Side-chain swaps in a nanobody designed against ChaB

The target is the cation transport regulator ChaB, possibly one domain of it: MPYKKTDDLPSAVKDNLPDHAQEIYMAAFNNAWEEYRNPEKRRDDASHEETAHRVAWAAVKNKYEKDEETGNWKKKSE

The starting nanobody (VHH), numbered sequentially along its chain, is: QVQLVESGGGLVQVGGSLRLSCVVSGSISVVLQIGWYRQAPGKRREMVADIDFDGDTTYAGSVKGRFTISRDNAKKTSYLQMNNVKPEDTGVYYCRLLSDGDYWGQGTQVTVSS

In silico complex, binder last:
Amino acid sequence: MPYKKTDDLPSAVKDNLPDHAQEIYMAAFNNAWEEYRNPEKRRDDASHEETAHRVAWAAVKNKYEKDEETGNWKKKSE
Amino acid sequence: QVQLVESGGGLVQVGGSLRLSCVVSGSISVVLQIGWYRQAPGKRREMVADIDFDGDTTYAGSVKGRFTISRDNAKKTSYLQMNNVKPEDTGVYYCRLLSDGDYWGQGTQVTVSS
């Protein structure tokens, strides 16, 4: 189900990602969720939600990476 | 309810090897990342290694080349292979799961002796 604000995101995301990365996560999740709402498809809600989370996580990793010294997430230098 | 149980800790000699396991049980909707953290007495808990759902790994600089993280999705288990251990590797090792929540195990003690 789509998220209305970053405060609604899972604690795994809120507690570990910086604010901008959380915005990326939410936008990518909501877009993936909407994409999989095709009415002709056989719907698998557990697979649907899992896919949206994985798409969102991958979208964050395009811009952010884990700092090997601190373990915190930082914007990629590229 | 989600539970993480670490095992495989113990006493190991400097230069030796040890393999830690983390078994995840309970109902979870997705695994985004599994990680290993450690805490030595008087120090902050620090990241050791993690592996995400697509297999990408991240290692702390202090363990690169010595430790290897892996997972077995069918068994819902993560492994930390610790080779060529040093005294500074002593501490409590915690498994961490990033999922629909942020979950921690109870920890397993690793003690490196000379």
């Amino acid at each position: 189900m789509p998220y209305k604000k970053t405060d609604d995101l899972p604690s795994a995301v809120k507690d570990n990602l910086p604010d901008h990365a959380q915005e990326i996560y939410m936008a990518a999740f909501n877009n993936a969720w909407e994409e999989y709402r095709n009415p002709e498809k056989r719907r698998d809600d557990a697979s649907h939600e899992e896919t949206a989370h994985r798409v969102a996580w991958a979208a964050v990793k395009n811009k952010y990476e884990k700092d090997e010294e601190t373990g915190n997430w930082k914007k990629k230098s590229e | 309810q989600v539970q993480l149980v670490e095992s495989g800790g113990g006493l190991v000699q400097v230069g030796g090897s040890l393999r830690l396991s983390c078994v995840v049980s309970g109902s979870i909707s997705v695994v985004l990342q599994i990680g290993w953290y450690r805490q030595a007495p008087g120090k902050r808990r620090e990241m050791v290694a993690d592996i995400d759902f697509d297999g990408d790994t991240t290692y702390a600089g202090s363990v690169k080349g010595r430790f290897t993280i892996s997972r077995d999705n069918a068994k819902k288990t993560s492994y930390l292979q610790m080779n060529n251990v040093k005294p500074e590797d002593t501490g409590v090792y915690y498994c961490r799961l990033l999922s629909d929540g942020d979950y921690w195990g109870q920890g397993t003690q690793v003690t490196v002796s000379s």

All structures, and all judgements of whether binding rises, falls or holds, are computed rather than measured.

With V30L + V31I + L98W, the nanobody's predicted hold on the target loosens. Originally, its Val30 in CDR1 packs against target Glu50 and His53, its Val31 grazes target Arg54, and its Leu98 in CDR3 rests on target Ala12 and Asn16. The larger side chains may crowd these helical surfaces, but the variant has no reliable pose to show it.

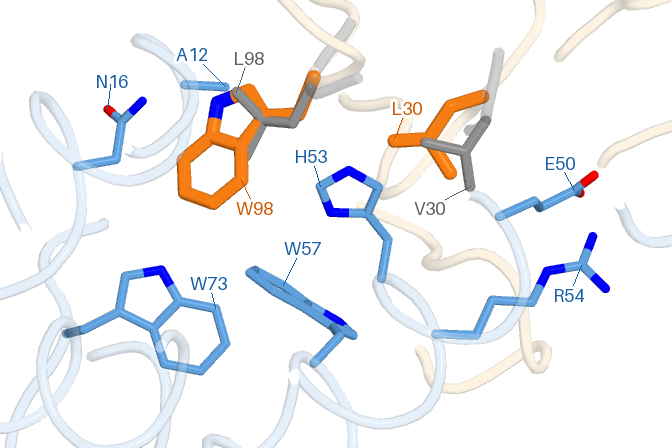
L98W and V30L near target Ala12, Asn16, Glu50 and His53, with old side chains gray, new ones orange and target residues blue. Dashes in these pictures mark polar contacts in a single prediction; the description keeps to bonds found in a majority of the models.

V31I + D100L + G101D, compared with the parent sequence, is predicted to enhance affinity. In CDR3, Asp100 only brushes target Pro10 and Ser11, whereas Leu100 packs on target Pro10 and His53 and forms a backbone-to-backbone hydrogen bond with target Ala12. Binder Asp101 adds a hydrogen bond to target Ser11, which glycine merely skimmed. An uncharged side chain against the rings and a polar one beside the hydroxyl plausibly explain the gain, since binder position 31 remains peripheral. This variant becomes the parent sequence.

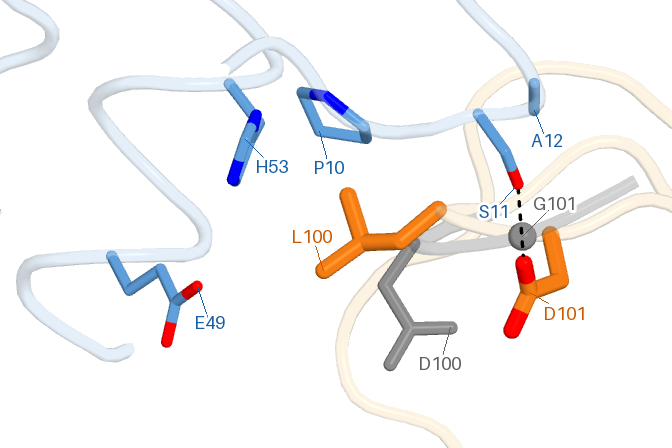
D100L and G101D near target Pro10, Ser11, Ala12 and His53.

The V30W + L98H + L100I variant loses much of its predicted affinity. The swaps alter the binder's packing on target Glu50 and His53 (Val30), Trp57 (now reached by Leu98), and Pro10 and His53 (Leu100). Tryptophan's bulk or histidine's polarity could be responsible, but no dependable complex emerges.

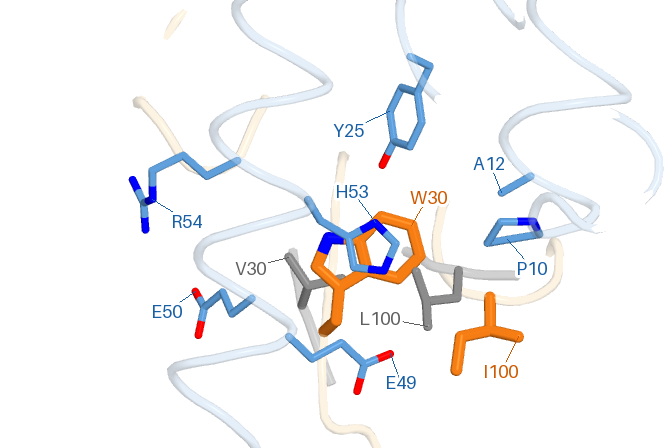
L100I and V30W near target Pro10, Glu50 and His53.

The computed verdict on L32W + D52Q + D102T is sharply reduced binding. In the parent sequence, Leu32 lies against target Arg54 and Trp57, Asp52 in CDR2 bonds to target Trp57 and Lys61, and Asp102 hydrogen-bonds to target Asn16. Crowding and lost polar contacts are both possible, though the variant cannot be placed with confidence.

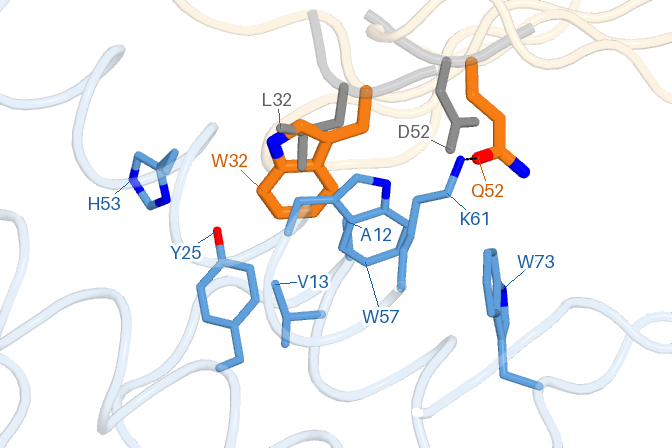
L32W and D52Q near target His53, Trp57 and Lys61.

With the parent sequence as the baseline, L32H + D50E + F53W greatly lowers predicted affinity. Binder Leu32 and Phe53 both pack on target Arg54 and Trp57, while binder Asp50 forms a salt bridge with target Lys66, on a strand. Glutamate keeps that charge, so altered shape or polarity may matter here, but the pose is unresolved.

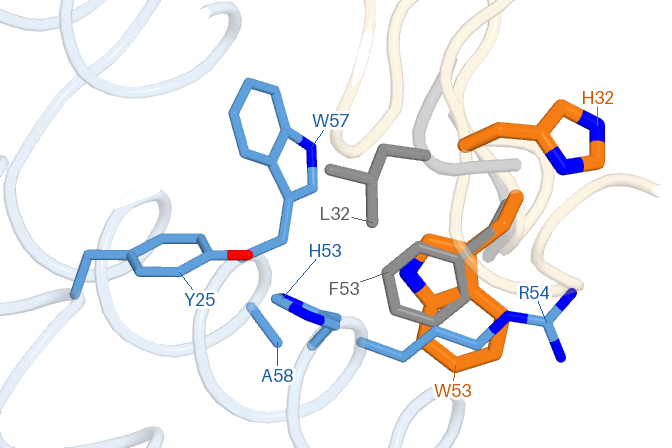
L32H and F53W, laid onto the parent's pose, near target Arg54 and Trp57.

For F53L + D54W + D101I, the prediction is that binding is far down. The binder gives up the ring at position 53, Asp54's salt bridge to target Lys61 and Asp101's hydrogen bond to target Ser11. Hydrophobic replacements for the aspartates would likely serve these polar partners poorly, although no credible pose is available.

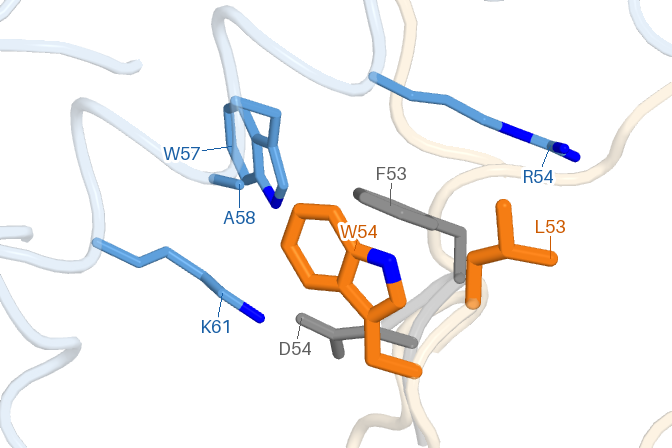
D54W and F53L, laid onto the parent's pose, near target Arg54, Trp57 and Lys61.

With D50N + D56P + D101T, the modelled hold loosens greatly, and the binder's placement becomes uncertain. Its Asp50 and Asp56 had paired with target Lys66 and Lys61, and its Asp101 with target Ser11. Removing so much negative charge probably suits the lysine-bearing surface badly, and proline may also distort CDR2.

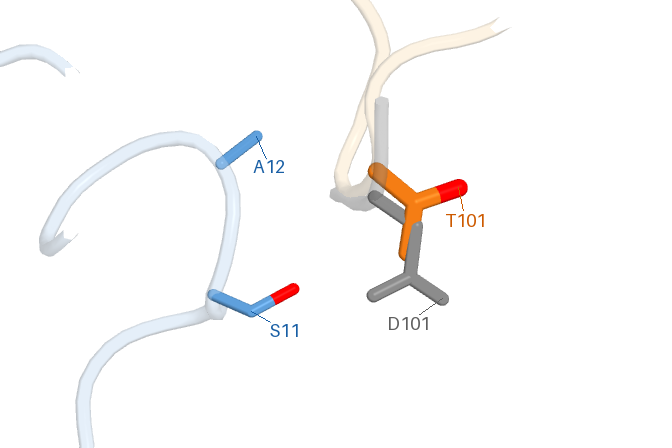
D101T near target Ser11 and Ala12.

S29A + I31K + L32D, compared with the parent sequence, is predicted to reduce affinity severely. Binder Ser29 and Ile31 make only glancing contact with target Glu50 and Arg54, respectively. Without a trustworthy pose, the suspects are the new charges: aspartate replaces the leucine covering target Trp57, and lysine could repel target Arg54.

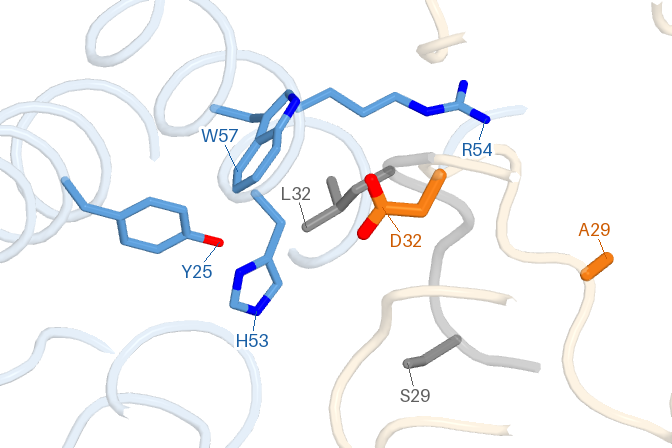
L32D and S29A, laid onto the parent's pose, near target Arg54 and Trp57.

The D52N + F53W + D56G variant suffers a large predicted loss of affinity. It neutralizes binder Asp52 and Asp56, both salt-bridged to target Lys61, and enlarges the ring facing target Arg54 and Trp57. The complex is too uncertain to separate charge from size.

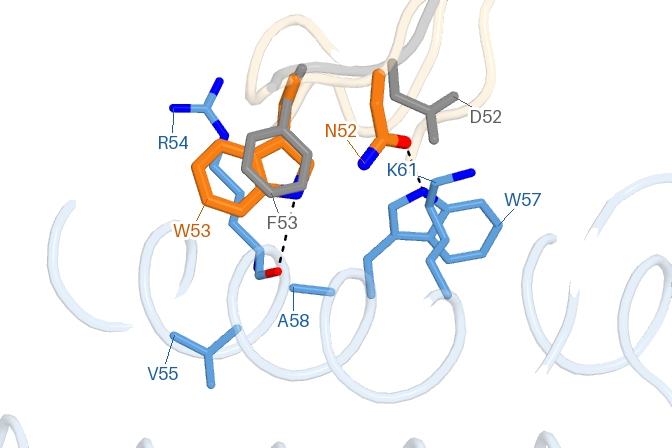
F53W and D52N near target Arg54, Trp57 and Lys61.

The computed verdict on S29N + D50N + D56Y is much weaker binding, with no settled pose. Binder Ser29 had little contact to lose, but neither asparagine nor tyrosine can reproduce the salt bridges from binder Asp50 and Asp56 to target Lys66 and Lys61. Lost charge pairing is again a reasonable inference.

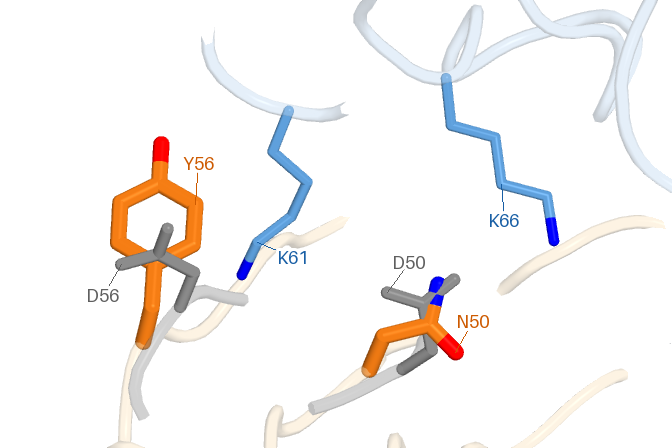
D50N and D56Y near target Lys61 and Lys66.

With the parent sequence as the baseline, S29L + D52G + F53E raises predicted affinity. Binder Leu29 packs along target Glu49 and Glu50, where serine scarcely reached. Binder Glu53 gives up phenylalanine's contact with target Trp57, but still packs on target Arg54 and now complements its charge with a salt bridge. Binder Gly52 forfeits aspartate's bonds to target Trp57 and Lys61, so those bonds are dispensable in this combination. Meanwhile, binder Gln33 leaves target Lys66 to pack on and hydrogen-bond with Trp57, perhaps using the vacated room. These swaps are carried forward together.

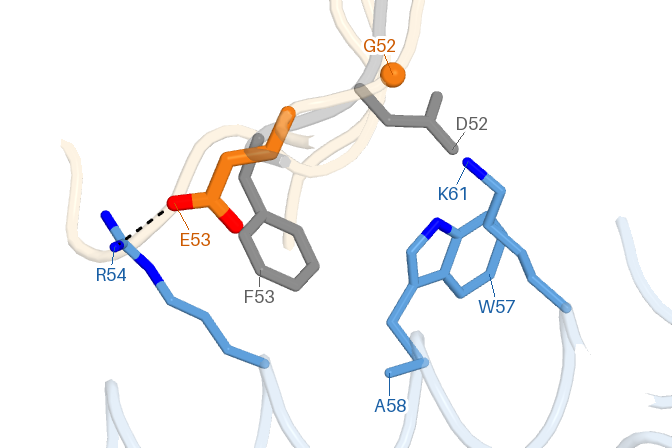
F53E and D52G near target Arg54, Trp57 and Lys61.

For L32I + D50S + L100H, the call is that predicted binding is steeply down. The swaps reshape the binder's contact with target Trp57, remove its Asp50 charge beside target Lys66, and set a polar ring where its Leu100 met target Pro10 and His53. No convincing pose shows which matters most.

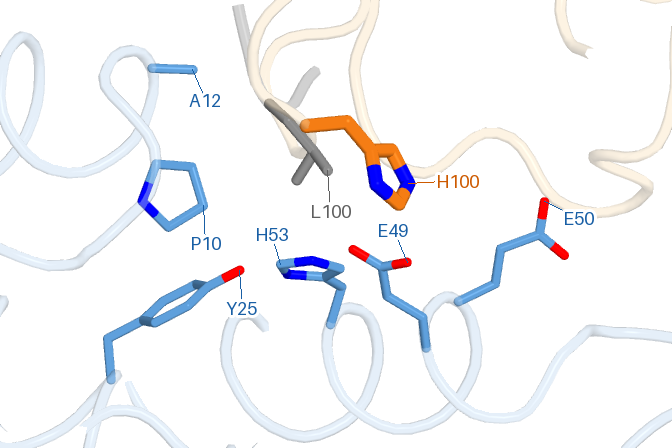
L100H near target Pro10, Ala12 and His53.

With L29P + D50T + G52A, the predicted hold slackens markedly. Proline replaces the binder leucine lying on target Glu49 and Glu50, threonine cannot form a salt bridge with target Lys66, and alanine adds a methyl group near target Lys61. Backbone strain may contribute too, but the binding geometry is undetermined.

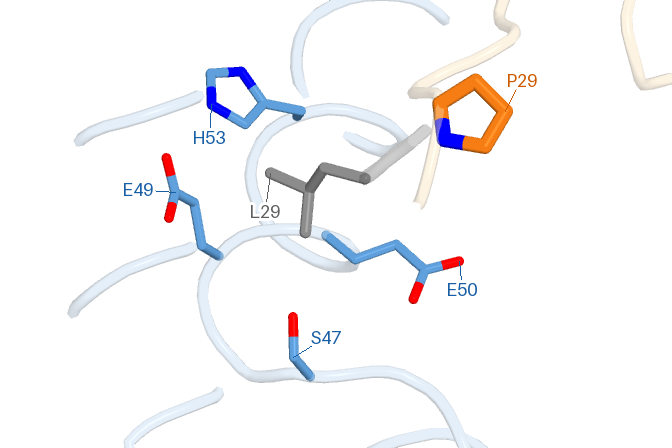
L29P, laid onto the parent's pose, near target Glu49 and Glu50.

I31V + I34M + L100T, compared with the parent sequence, is predicted to enhance affinity. Binder positions 31 and 34 have no steady target contact before or after. Binder Thr100 retains leucine's packing on target Pro10 and His53 and the backbone bond to target Ala12, so a large hydrophobe is unnecessary there. Elsewhere, binder Val30 regains contact with target His53, and binder Glu53 adds a salt bridge to target Arg43. The swapped residues' own contacts do not explain the gain, which may reflect a small shift of the loops. This variant becomes the parent sequence.

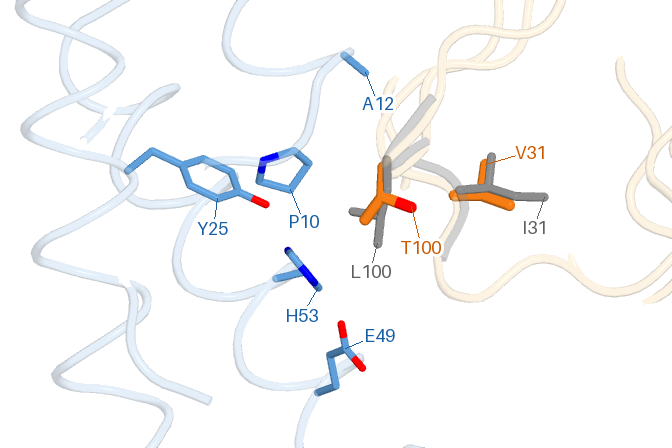
L100T and I31V near target Pro10, Ala12 and His53.

The L29S + Q33F + T100W variant loses a great deal of predicted affinity and has no reliable pose. It shortens binder Leu29 beside target Glu49 and Glu50, and puts a bulky ring at the binder's Thr100 site. It also removes binder Gln33, which by now hydrogen-bonds to target Trp57 and Lys61 and packs on target Trp57 and Trp73. Phenylalanine could pack but cannot supply those bonds.

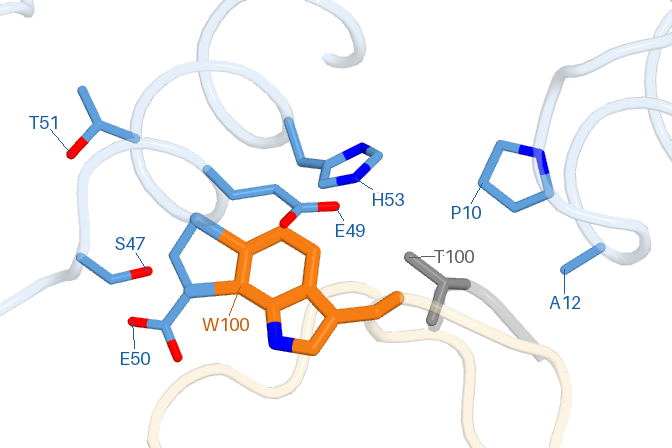
T100W near target Pro10, Glu49 and His53.

The computed verdict on L32F + Q33Y + R96H is greatly reduced binding. Binder Phe32 extends leucine's packing on target Trp57 to His53 and Arg54. Binder Tyr33 keeps target Lys61 and Trp73 but loses Trp57. Binder His96 drops arginine's hydrogen bond to target Asn16, along with its unfavorable proximity to target Lys66. Binder Asp50 and Asp56 regain their lysine salt bridges, while binder Glu53 loses target Arg43. The lost bonds apparently outweigh the additions, so broader packing does not guarantee a better design.

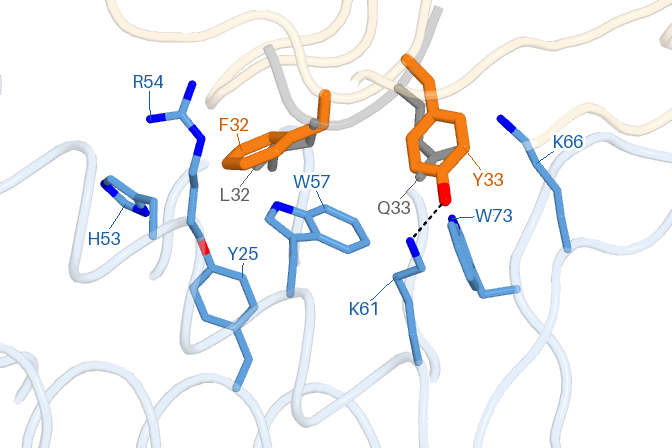
Q33Y and L32F near target His53, Arg54, Trp57, Lys61 and Trp73.

The best design carries S29L + I34M + D52G + F53E + D100T + G101D. It has a confidently modelled interface and is predicted to bind far better than the start.

Its sequence is: QVQLVESGGGLVQVGGSLRLSCVVSGSILVVLQMGWYRQAPGKRREMVADIGEDGDTTYAGSVKGRFTISRDNAKKTSYLQMNNVKPEDTGVYYCRLLSTDDYWGQGTQVTVSS

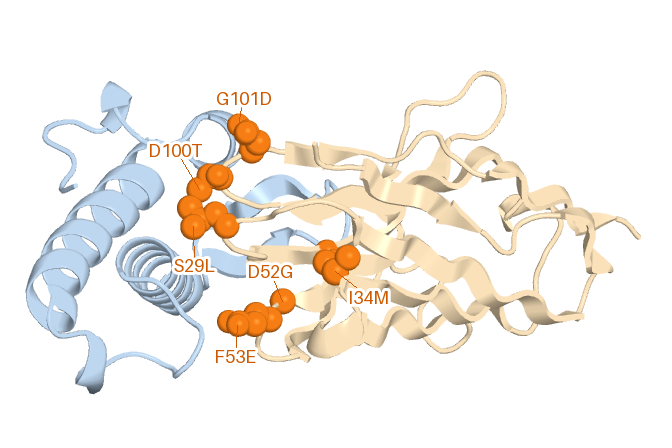
The final complex, with the target pale blue, the binder pale orange and side chains that differ from the start as orange spheres.

Because every variant combines swaps, the preferences of individual positions remain inferences. On the target's helical face, from Glu49 to Trp57, the predictions favor aliphatic packing by binder Leu29, Val30, Leu32 and Leu98, with Gln33 both packing and hydrogen-bonding at target Trp57. They favor acids opposite basic residues: binder Glu53 at target Arg43 and Arg54, and binder Asp54 at target Lys61. The framework contributes Tyr37, Met47 and Lys64 around target Lys66 and Glu68. In CDR3, the predictions favor threonine or leucine at position 100 against target Pro10 and His53, Asp101 at target Ser11, and Arg96 and Asp102 at target Asn16.

The predictions disfavor combinations that introduce tryptophan or proline at the interface, or that replace binder Leu32, Gln33 or Asp50, even though Asp50 only packs on target Lys66 in the final model. Overall, they favor moderately sized packing groups, with charges and hydrogen-bonding groups matched to specific target partners.